# A helical minibinder on the surface of a thioesterase

The target was 4-hydroxybenzoyl-CoA thioesterase from the Terrabacteria group, or possibly one domain of it: MPLDLPVPFDESFDALYGLQIVELGEERAIARVPVSNAIKQPLGLVHGGVFCAMAESLASHATAAVEFPRGNSVRGLSNQTSFIRPITEGTVHATALRRHRGRTTWIWDVEITDDRERLCAVSRMTIAVRPAPGPSRDSRS

The starting design was a minibinder of 65 residues: SAAVERKKRALQEEFYELFYQVEKTLRAKNAAGGKDPDINRYFDELVRELHANLKEFKDYWRANP

In silico complex, binder last:
Amino acid sequence: MPLDLPVPFDESFDALYGLQIVELGEERAIARVPVSNAIKQPLGLVHGGVFCAMAESLASHATAAVEFPRGNSVRGLSNQTSFIRPITEGTVHATALRRHRGRTTWIWDVEITDDRERLCAVSRMTIAVRPAPGPSRDSRS
Amino acid sequence: SAAVERKKRALQEEFYELFYQVEKTLRAKNAAGGKDPDINRYFDELVRELHANLKEFKDYWRANP
Repeated sequence: MPLDLPVPFDESFDALYGLQIVELGEERAIARVPVSNAIKQPLGLVHGGVFCAMAESLASHATAAVEFPRGNSVRGLSNQTSFIRPITEGTVHATALRRHRGRTTWIWDVEITDDRERLCAVSRMTIAVRPAPGPSRDSRS
Repeated sequence: SAAVERKKRALQEEFYELFYQVEKTLRAKNAAGGKDPDINRYFDELVRELHANLKEFKDYWRANP
């Protein structure tokens, strides 16, 4: 049988709003989303939730790529996004920079910019890092 | 071009597939207490594949912005 993702990518939320991952490094991650009406609110601006989703996806995946080899799982703990300037056309750009790597948390600052490199939103993403689960945590292991 | 965009999409879909496989195998590795050498070897192989995918991802976007 082919790989059984719980949700096929093309049916997932990241595909729905058009996330294009450009880079996932341990200290920097980059993505973009082409603007279409499907991601706009009815008055013609890209929905601010798209910026939040980009920040969360970048931070979570970039953190997991480092922490999975170390035996840890990750999940988003906090997404604090401030909206500064609307985007109506072109491409939404997200650049995430890691500001902190601790034993139990990573913190990323994410900047959302337009095609003119103007700052449109900023997000602070906090990612919780925990030992990955198993069916049992036998104390002798 | 359309071929370039199809390749970018394919690399991203491969990322998600590898990402899921790494997480799933990590759970299996932990369930065996880290003591199953076959699971450990497979996990290490998947991690190498994930890292190779991420590098190919970055390289391809640099060549085809």

The site ran from the target's N-terminal loop and nearby F9, across a strand carrying I21 and L24, to a helix bearing H61 and F68 and a loop near the C-terminus. The binder's first helix made most of the contacts, while its second lay against the strand and target P69.

Every structure and outcome here came from prediction, and none was measured. Each round tested a pair of swaps against the baseline, the best design so far, and only an improvement was carried forward.

## The face of the first helix

Round 1 was Y16L+F19A, in the middle of the first helix. Binder Y16 had rested on target F9 and hydrogen-bonded to D14, while binder F19 lay against H61, A64 and F68. The pair was predicted to be very harmful. Leucine touched target L5, F9 and H61 but made no hydrogen bond, and alanine reached only F68. Lost polar bonding and lost bulk probably both counted.

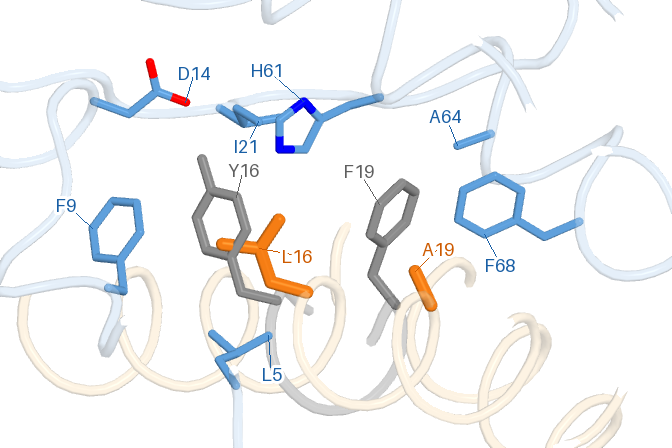
Y16L+F19A near target F9, D14, H61 and F68, with old side chains in gray, new ones in orange and target residues in blue. Here and below, any dashes link polar atoms that lie close in one sampled model; the description keeps to bonds found in a majority of the models.

Round 2 tried Q12N+E17R. Binder Q12 had hydrogen-bonded to the target backbone at L19 and I21, and binder E17 had leaned on L3 and L5. The result was computed to be unfavorable. Asparagine kept only the bond to L19, and arginine just grazed L5. A looser fit at either place could have been responsible.

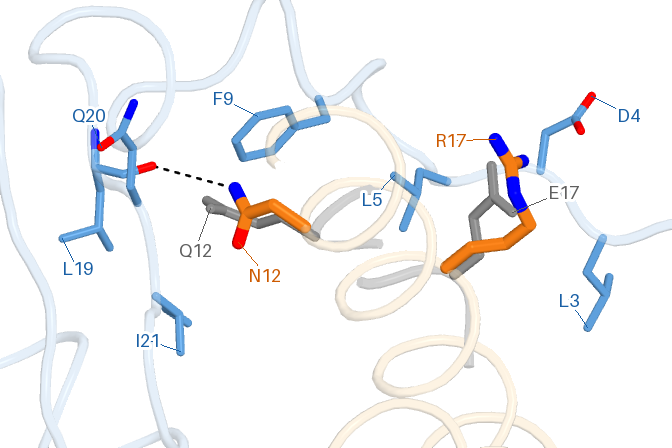
Q12N+E17R beside target L3, L5, L19 and I21.

In round 3 came Y20K+H51F. Binder Y20 had covered target D4, L5 and P6, whereas H51, on the second helix, only brushed target A65 and P69. These swaps were predicted to be severely harmful. Neither new side chain could be placed reliably, so there were no contacts to interpret. Losing a broad ring against the loop was one plausible cause.

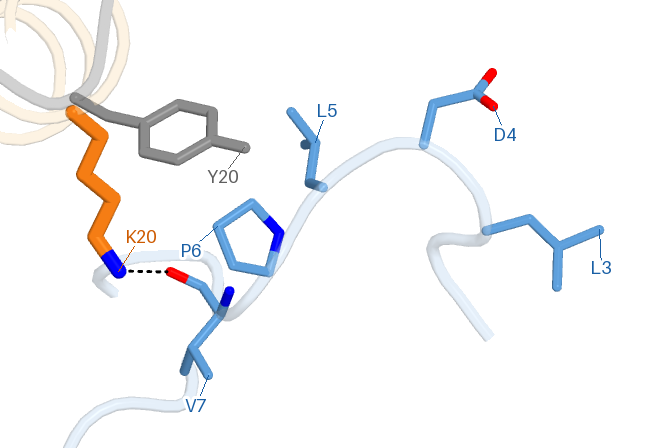
Y20K by the target stretch from L3 to V7.

Round 4 paired F15M+E49M. Binder F15 had sat against target I21, L24 and H61, and E49, on the second helix, had no lasting partner. The combination was predicted to be helpful and became the baseline. M15 stayed on I21 and L24, M49 reached target M1, and binder E17 gained hydrogen bonds to the backbone of D4 and L5. Flexible, nonpolar methionines may have let the helices settle better, though neither swap could be credited alone.

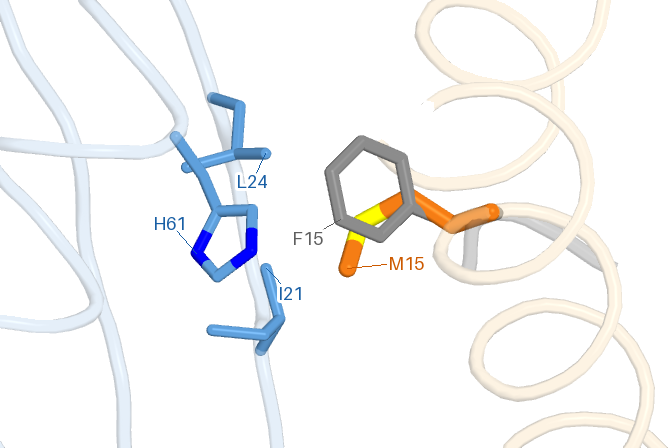
F15M among target I21, L24 and H61.

## The target's terminal loops and the strand

Round 5 introduced E17K+R27G. Binder E17 now lay along target M1 through D4, and binder R27 touched P133 and G134 in the C-terminal loop. The change was predicted to be harmless, but no better. Lysine met P2 and L5 and formed a salt bridge with D4, while binder K24 lost its own bridge to D4 and glycine held no contact. Gains and losses seemed to cancel.

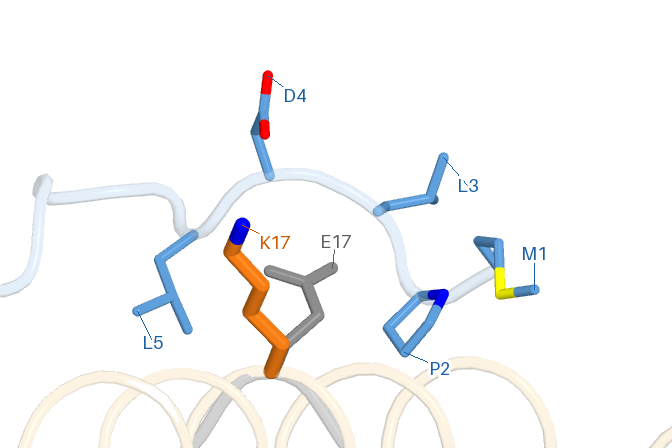
E17K alongside target M1 through L5.

Round 6 was M15I+A28L. Binder M15 had nestled against target I21 and L24, and binder A28 had scarcely reached P135. This variant was computed to be unfavorable. Neither replacement stayed in touch with the target. Isoleucine branches close to the backbone and is shorter than methionine or phenylalanine, so position 15 may have needed reach as well as a nonpolar surface.

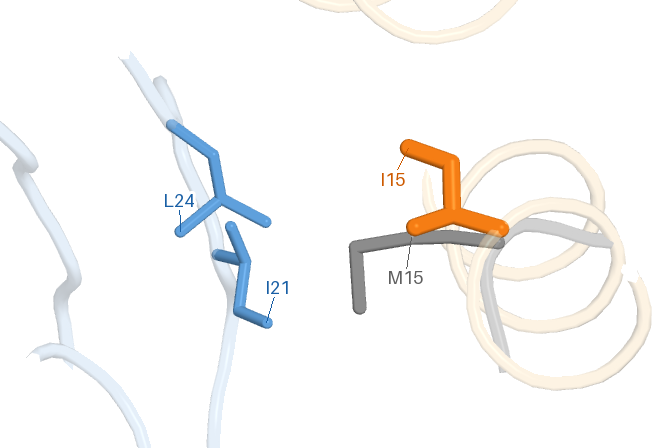
M15I opposite target I21 and L24.

With E17R+E23Y, round 7 replaced the glutamate bonded to the backbone of target D4 and L5, along with binder E23, which rested on target F68. The effect was computed to be neutral. Arginine bonded to the backbone of L3 and touched L5, while tyrosine kept F68 and added S73. The loop apparently offered more than one workable hold.

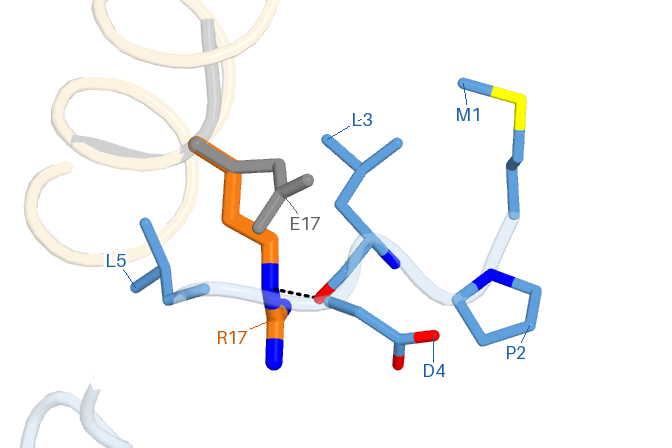
E17R with the target loop from M1 to L5.

Round 8 brought E17T+N30W. Both old residues had hydrogen-bonded to target backbone, E17 at D4 and L5, and N30 at A132 and P133. Together the swaps were predicted to be harmful. Threonine only skimmed L3 and L5, and tryptophan, for all its size, made glancing contacts around A132. Giving up those polar attachments to both loops was the likely cost.

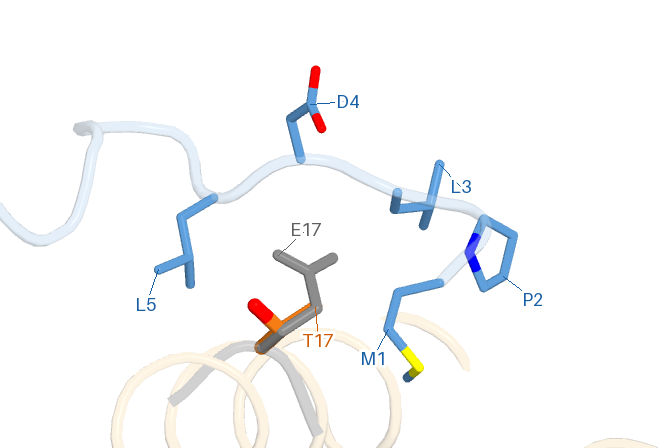
E17T near target L3, D4 and L5.

In round 9, the swaps were E23D+L54I. Binder E23 had touched target F68, and L54, on the second helix, had touched target L24. They were predicted to be harmless, and the baseline stood. Each replacement kept its predecessor's partner, presumably because the chemistry was conserved. Binder E17 lost its backbone hydrogen bonds, which suggested that these were not essential on their own.

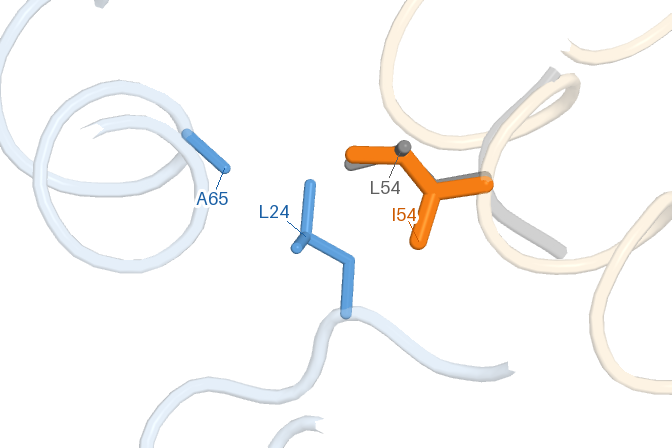
L54I with target L24 and A65.

Round 10 changed two neighbors, Y16V+E17M. Binder Y16 had contacted target L5, F9 and H61 and hydrogen-bonded to D14, while E17 held the N-terminal loop. The outcome was computed to be unfavorable. Valine retained only L5 and F9, and methionine lay on L3 and L5 without hydrogen bonds. As in round 1, the loss of tyrosine's link to D14 was a likely factor, though again a second swap clouded the matter.

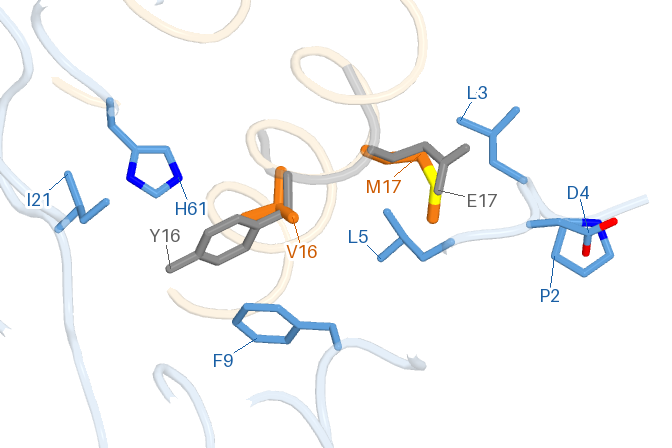
Y16V+E17M facing target L3, L5, F9 and H61.

Round 11 tested Q12M+L26V. Binder Q12 had bonded to the backbone of target L19 and I21, and binder L26 had spanned G71 and A132. The pair was computed to be strongly unfavorable. Methionine spread over target F9, L19, Q20 and I21, and valine kept just G71. An amide can both donate and accept hydrogen bonds, so replacing it with methionine may have left target backbone groups covered but unpaired.

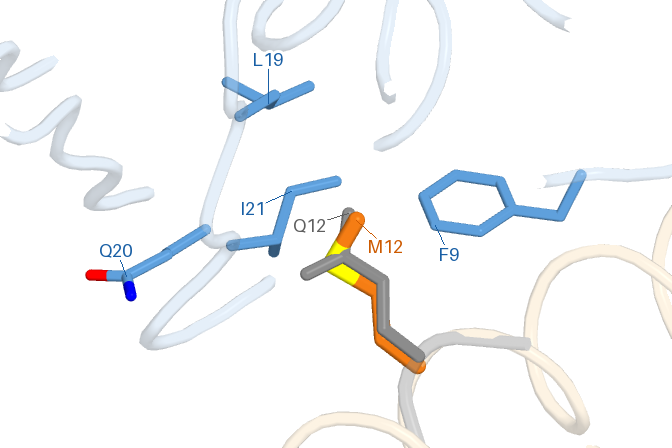
Q12M against target F9, L19, Q20 and I21.

Round 12 combined E17K+F57I. Binder E17 had bonded to the backbone of target D4 and L5, and F57, on the second helix, had rested on target I21. This was predicted to be helpful, and both swaps joined the baseline. Lysine bonded to the backbone of L3 and lay along L3 and L5, while isoleucine touched target I21 and V22. Since E17K had brought no gain in round 5, the fit of I57 was a tempting explanation, but R27G could have masked a benefit there.

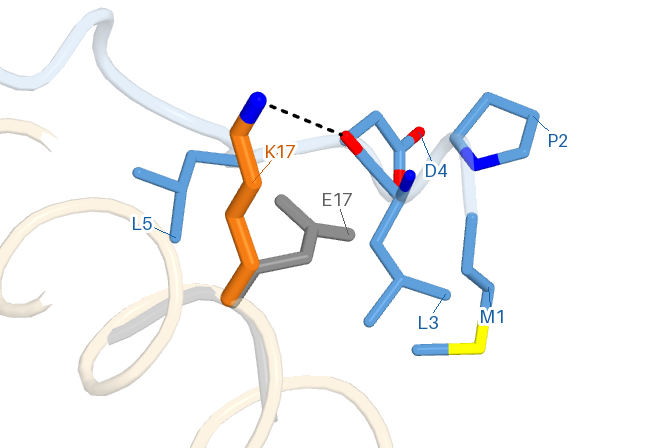
E17K next to target M1, P2, L3, D4 and L5.

Round 13 made K17I+R27Q. Binder K17 had held target L3 and L5, and binder R27 had touched P133 and bonded to the backbone of G134, close to the positive target R75. The swaps were computed to be neutral. Isoleucine kept only L5, and glutamine found no stable partner. Relief from charge repulsion may have offset the lost contacts.

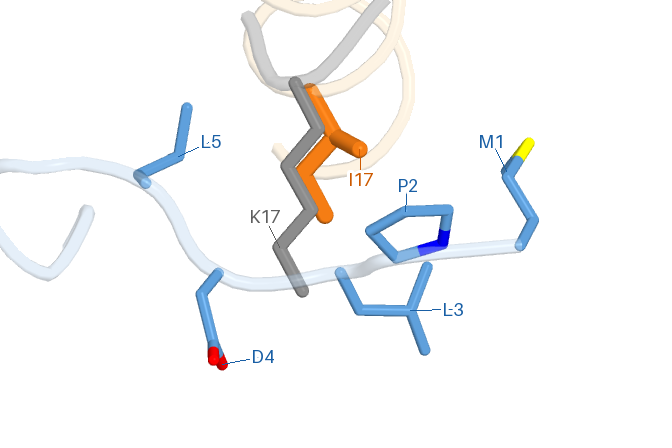
K17I beside target M1 through L5.

## The target's helices and the rim of the site

Round 14 was Q12N+F19L. Binder Q12 had bonded to the backbone of target L19 and I21, and binder F19 had sat among L24, H61, A64, A65 and F68. The pair was predicted to be harmless. Asparagine kept the bond to I21, and leucine still covered H61, A64 and A65, which seemed to be enough. Q12N had fared worse in round 2, with a different baseline and companion swap, so the shorter amide's fit probably depended on context.

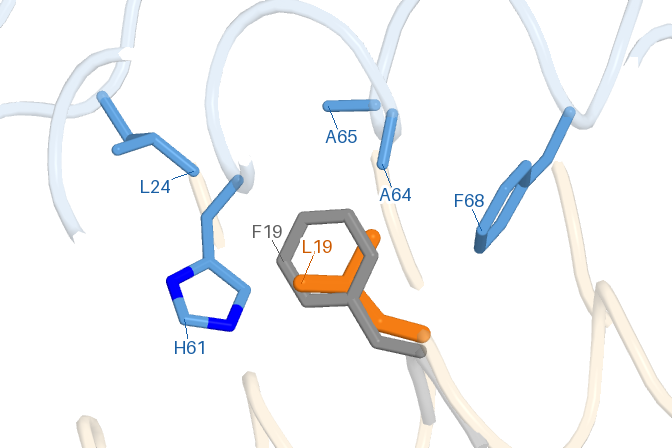
F19L amid target L24, H61, A64, A65 and F68.

Round 15 turned to R9K+I57M. Binder R9 had touched target F9 and formed a salt bridge with D10, and binder I57 had met target I21 and V22. The result was computed to be neutral. Lysine preserved both of arginine's roles, and methionine stayed on I21. Either long, positive side chain appeared to suit position 9.

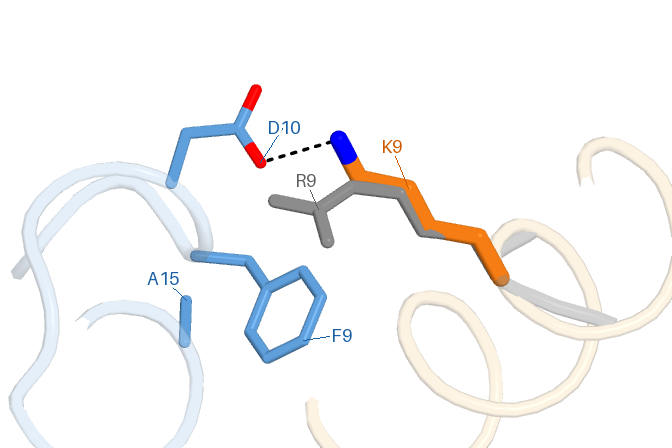
R9K near target F9, D10 and A15.

For round 16, the swaps were V22I+L26A. Both old binder residues had touched target F68, and L26 also reached G71 and A132. They were predicted to be harmless. Isoleucine remained on F68, while alanine kept only G71. Position 26 evidently could shrink, which pointed toward Q12M as the likelier problem in round 11.

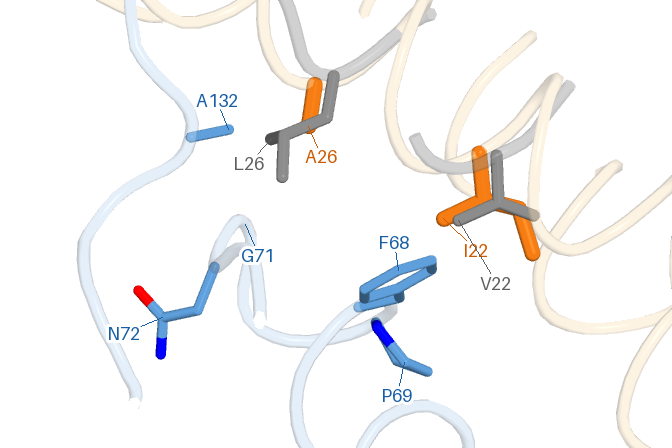
V22I+L26A by target F68, G71 and A132.

Round 17 used E23D+P65D. Binder E23 had lain on target F68, and P65, the binder's C-terminal residue, had made only faint contact with target R32. This change was computed to be neutral. Binder D23 kept F68, and D65 formed a salt bridge with R32. A charge pair at a chain end competes with water and restricts motion, which may explain why it added nothing.

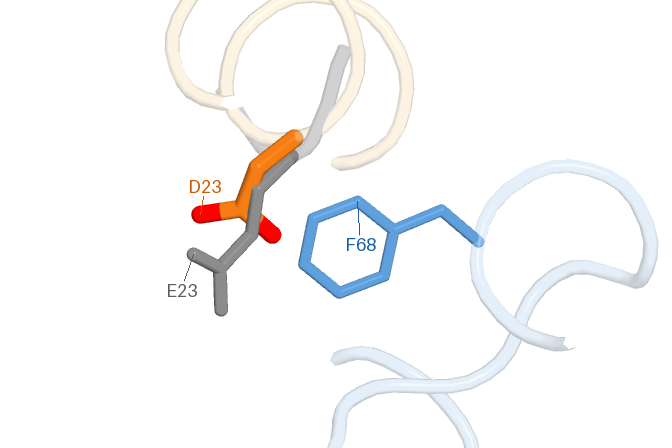
E23D next to target F68.

In round 18, F19L+H51E altered the binder ring that spanned target L24 to F68, and the histidine that now hydrogen-bonded to the backbone of target A65. The variant was predicted to be harmless. Leucine again covered H61, A64 and A65, and glutamate made no persistent contact. Binder L50 gained contact with A65, as in round 14, perhaps compensating for the smaller side chain.

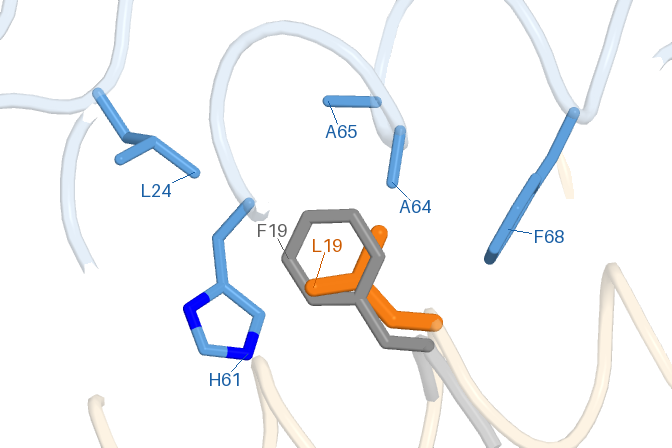
F19L with target H61, A64 and A65, plus L24 and F68.

Round 19 tried F19W+L26Y. Binder F19 had occupied the patch formed by target L24, H61, A64, A65 and F68, and binder L26 had touched F68, G71 and A132. The combination was predicted to be very harmful. Tryptophan kept the same partners, but tyrosine retained only G71. Binder Y16 also lost its packing against D14, binder E23 left F68, and binder N30 lost its bond to A132. Extra bulk at either position may have nudged the helix out of place.

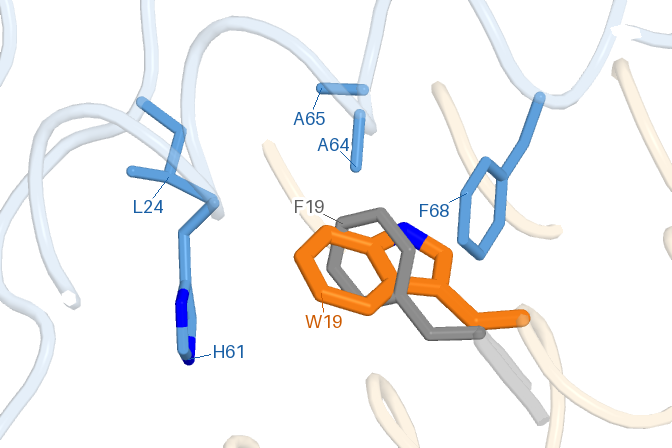
F19W among target L24, H61, A64, A65 and F68.

## The interface as a whole

The best design came from round 12 and carried F15M+E17K+E49M+F57I: SAAVERKKRALQEEMYKLFYQVEKTLRAKNAAGGKDPDINRYFDELVRMLHANLKEIKDYWRANP

It was computed to be far more favorable than the start, and its interface was predicted with confidence. The earlier contact between binder M49 and target M1 was not evident in this model, leaving that swap's contribution uncertain.

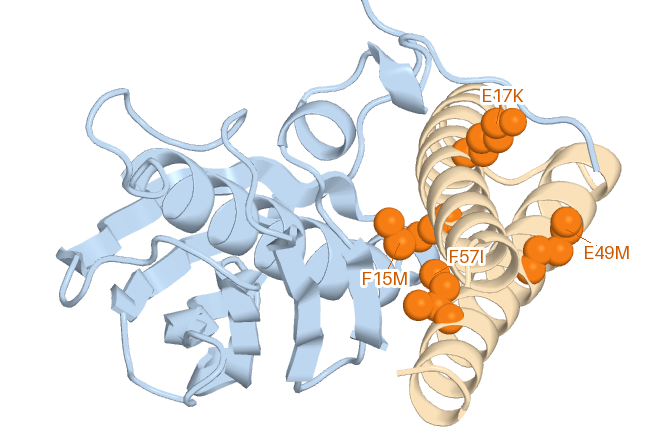
The whole final complex, with the target in pale blue, the binder in pale orange and the side chains that differ from the start as orange spheres.

So what did this target want from a binder? Because swaps came in pairs, the lessons for single positions remained inferences. The predictions favored an interface built around binder positions 12, 15, 16, 19 and probably 20. That meant an amide at 12, most reliably glutamine, to pair with the target backbone, and methionine at 15 to reach the strand. It meant tyrosine at 16 to cover target F9 and bond to D14, phenylalanine or leucine at 19 against the H61 helix, and tyrosine at 20 over P6.

Around that core, the predictions favored nonpolar side chains at binder 54 and 57, with isoleucine at 57 and lysine at 17 the best pairing seen. They were also consistent with keeping a positive residue at 9 and asparagine at 30, while binder positions 17, 23 and 27 allowed some variety. They argued against trading the hydrogen-bonding side chains at 12 or 16 for purely nonpolar ones, against isoleucine at 15, alanine at 19 or lysine at 20, and against adding larger rings at 19, 26 or 30.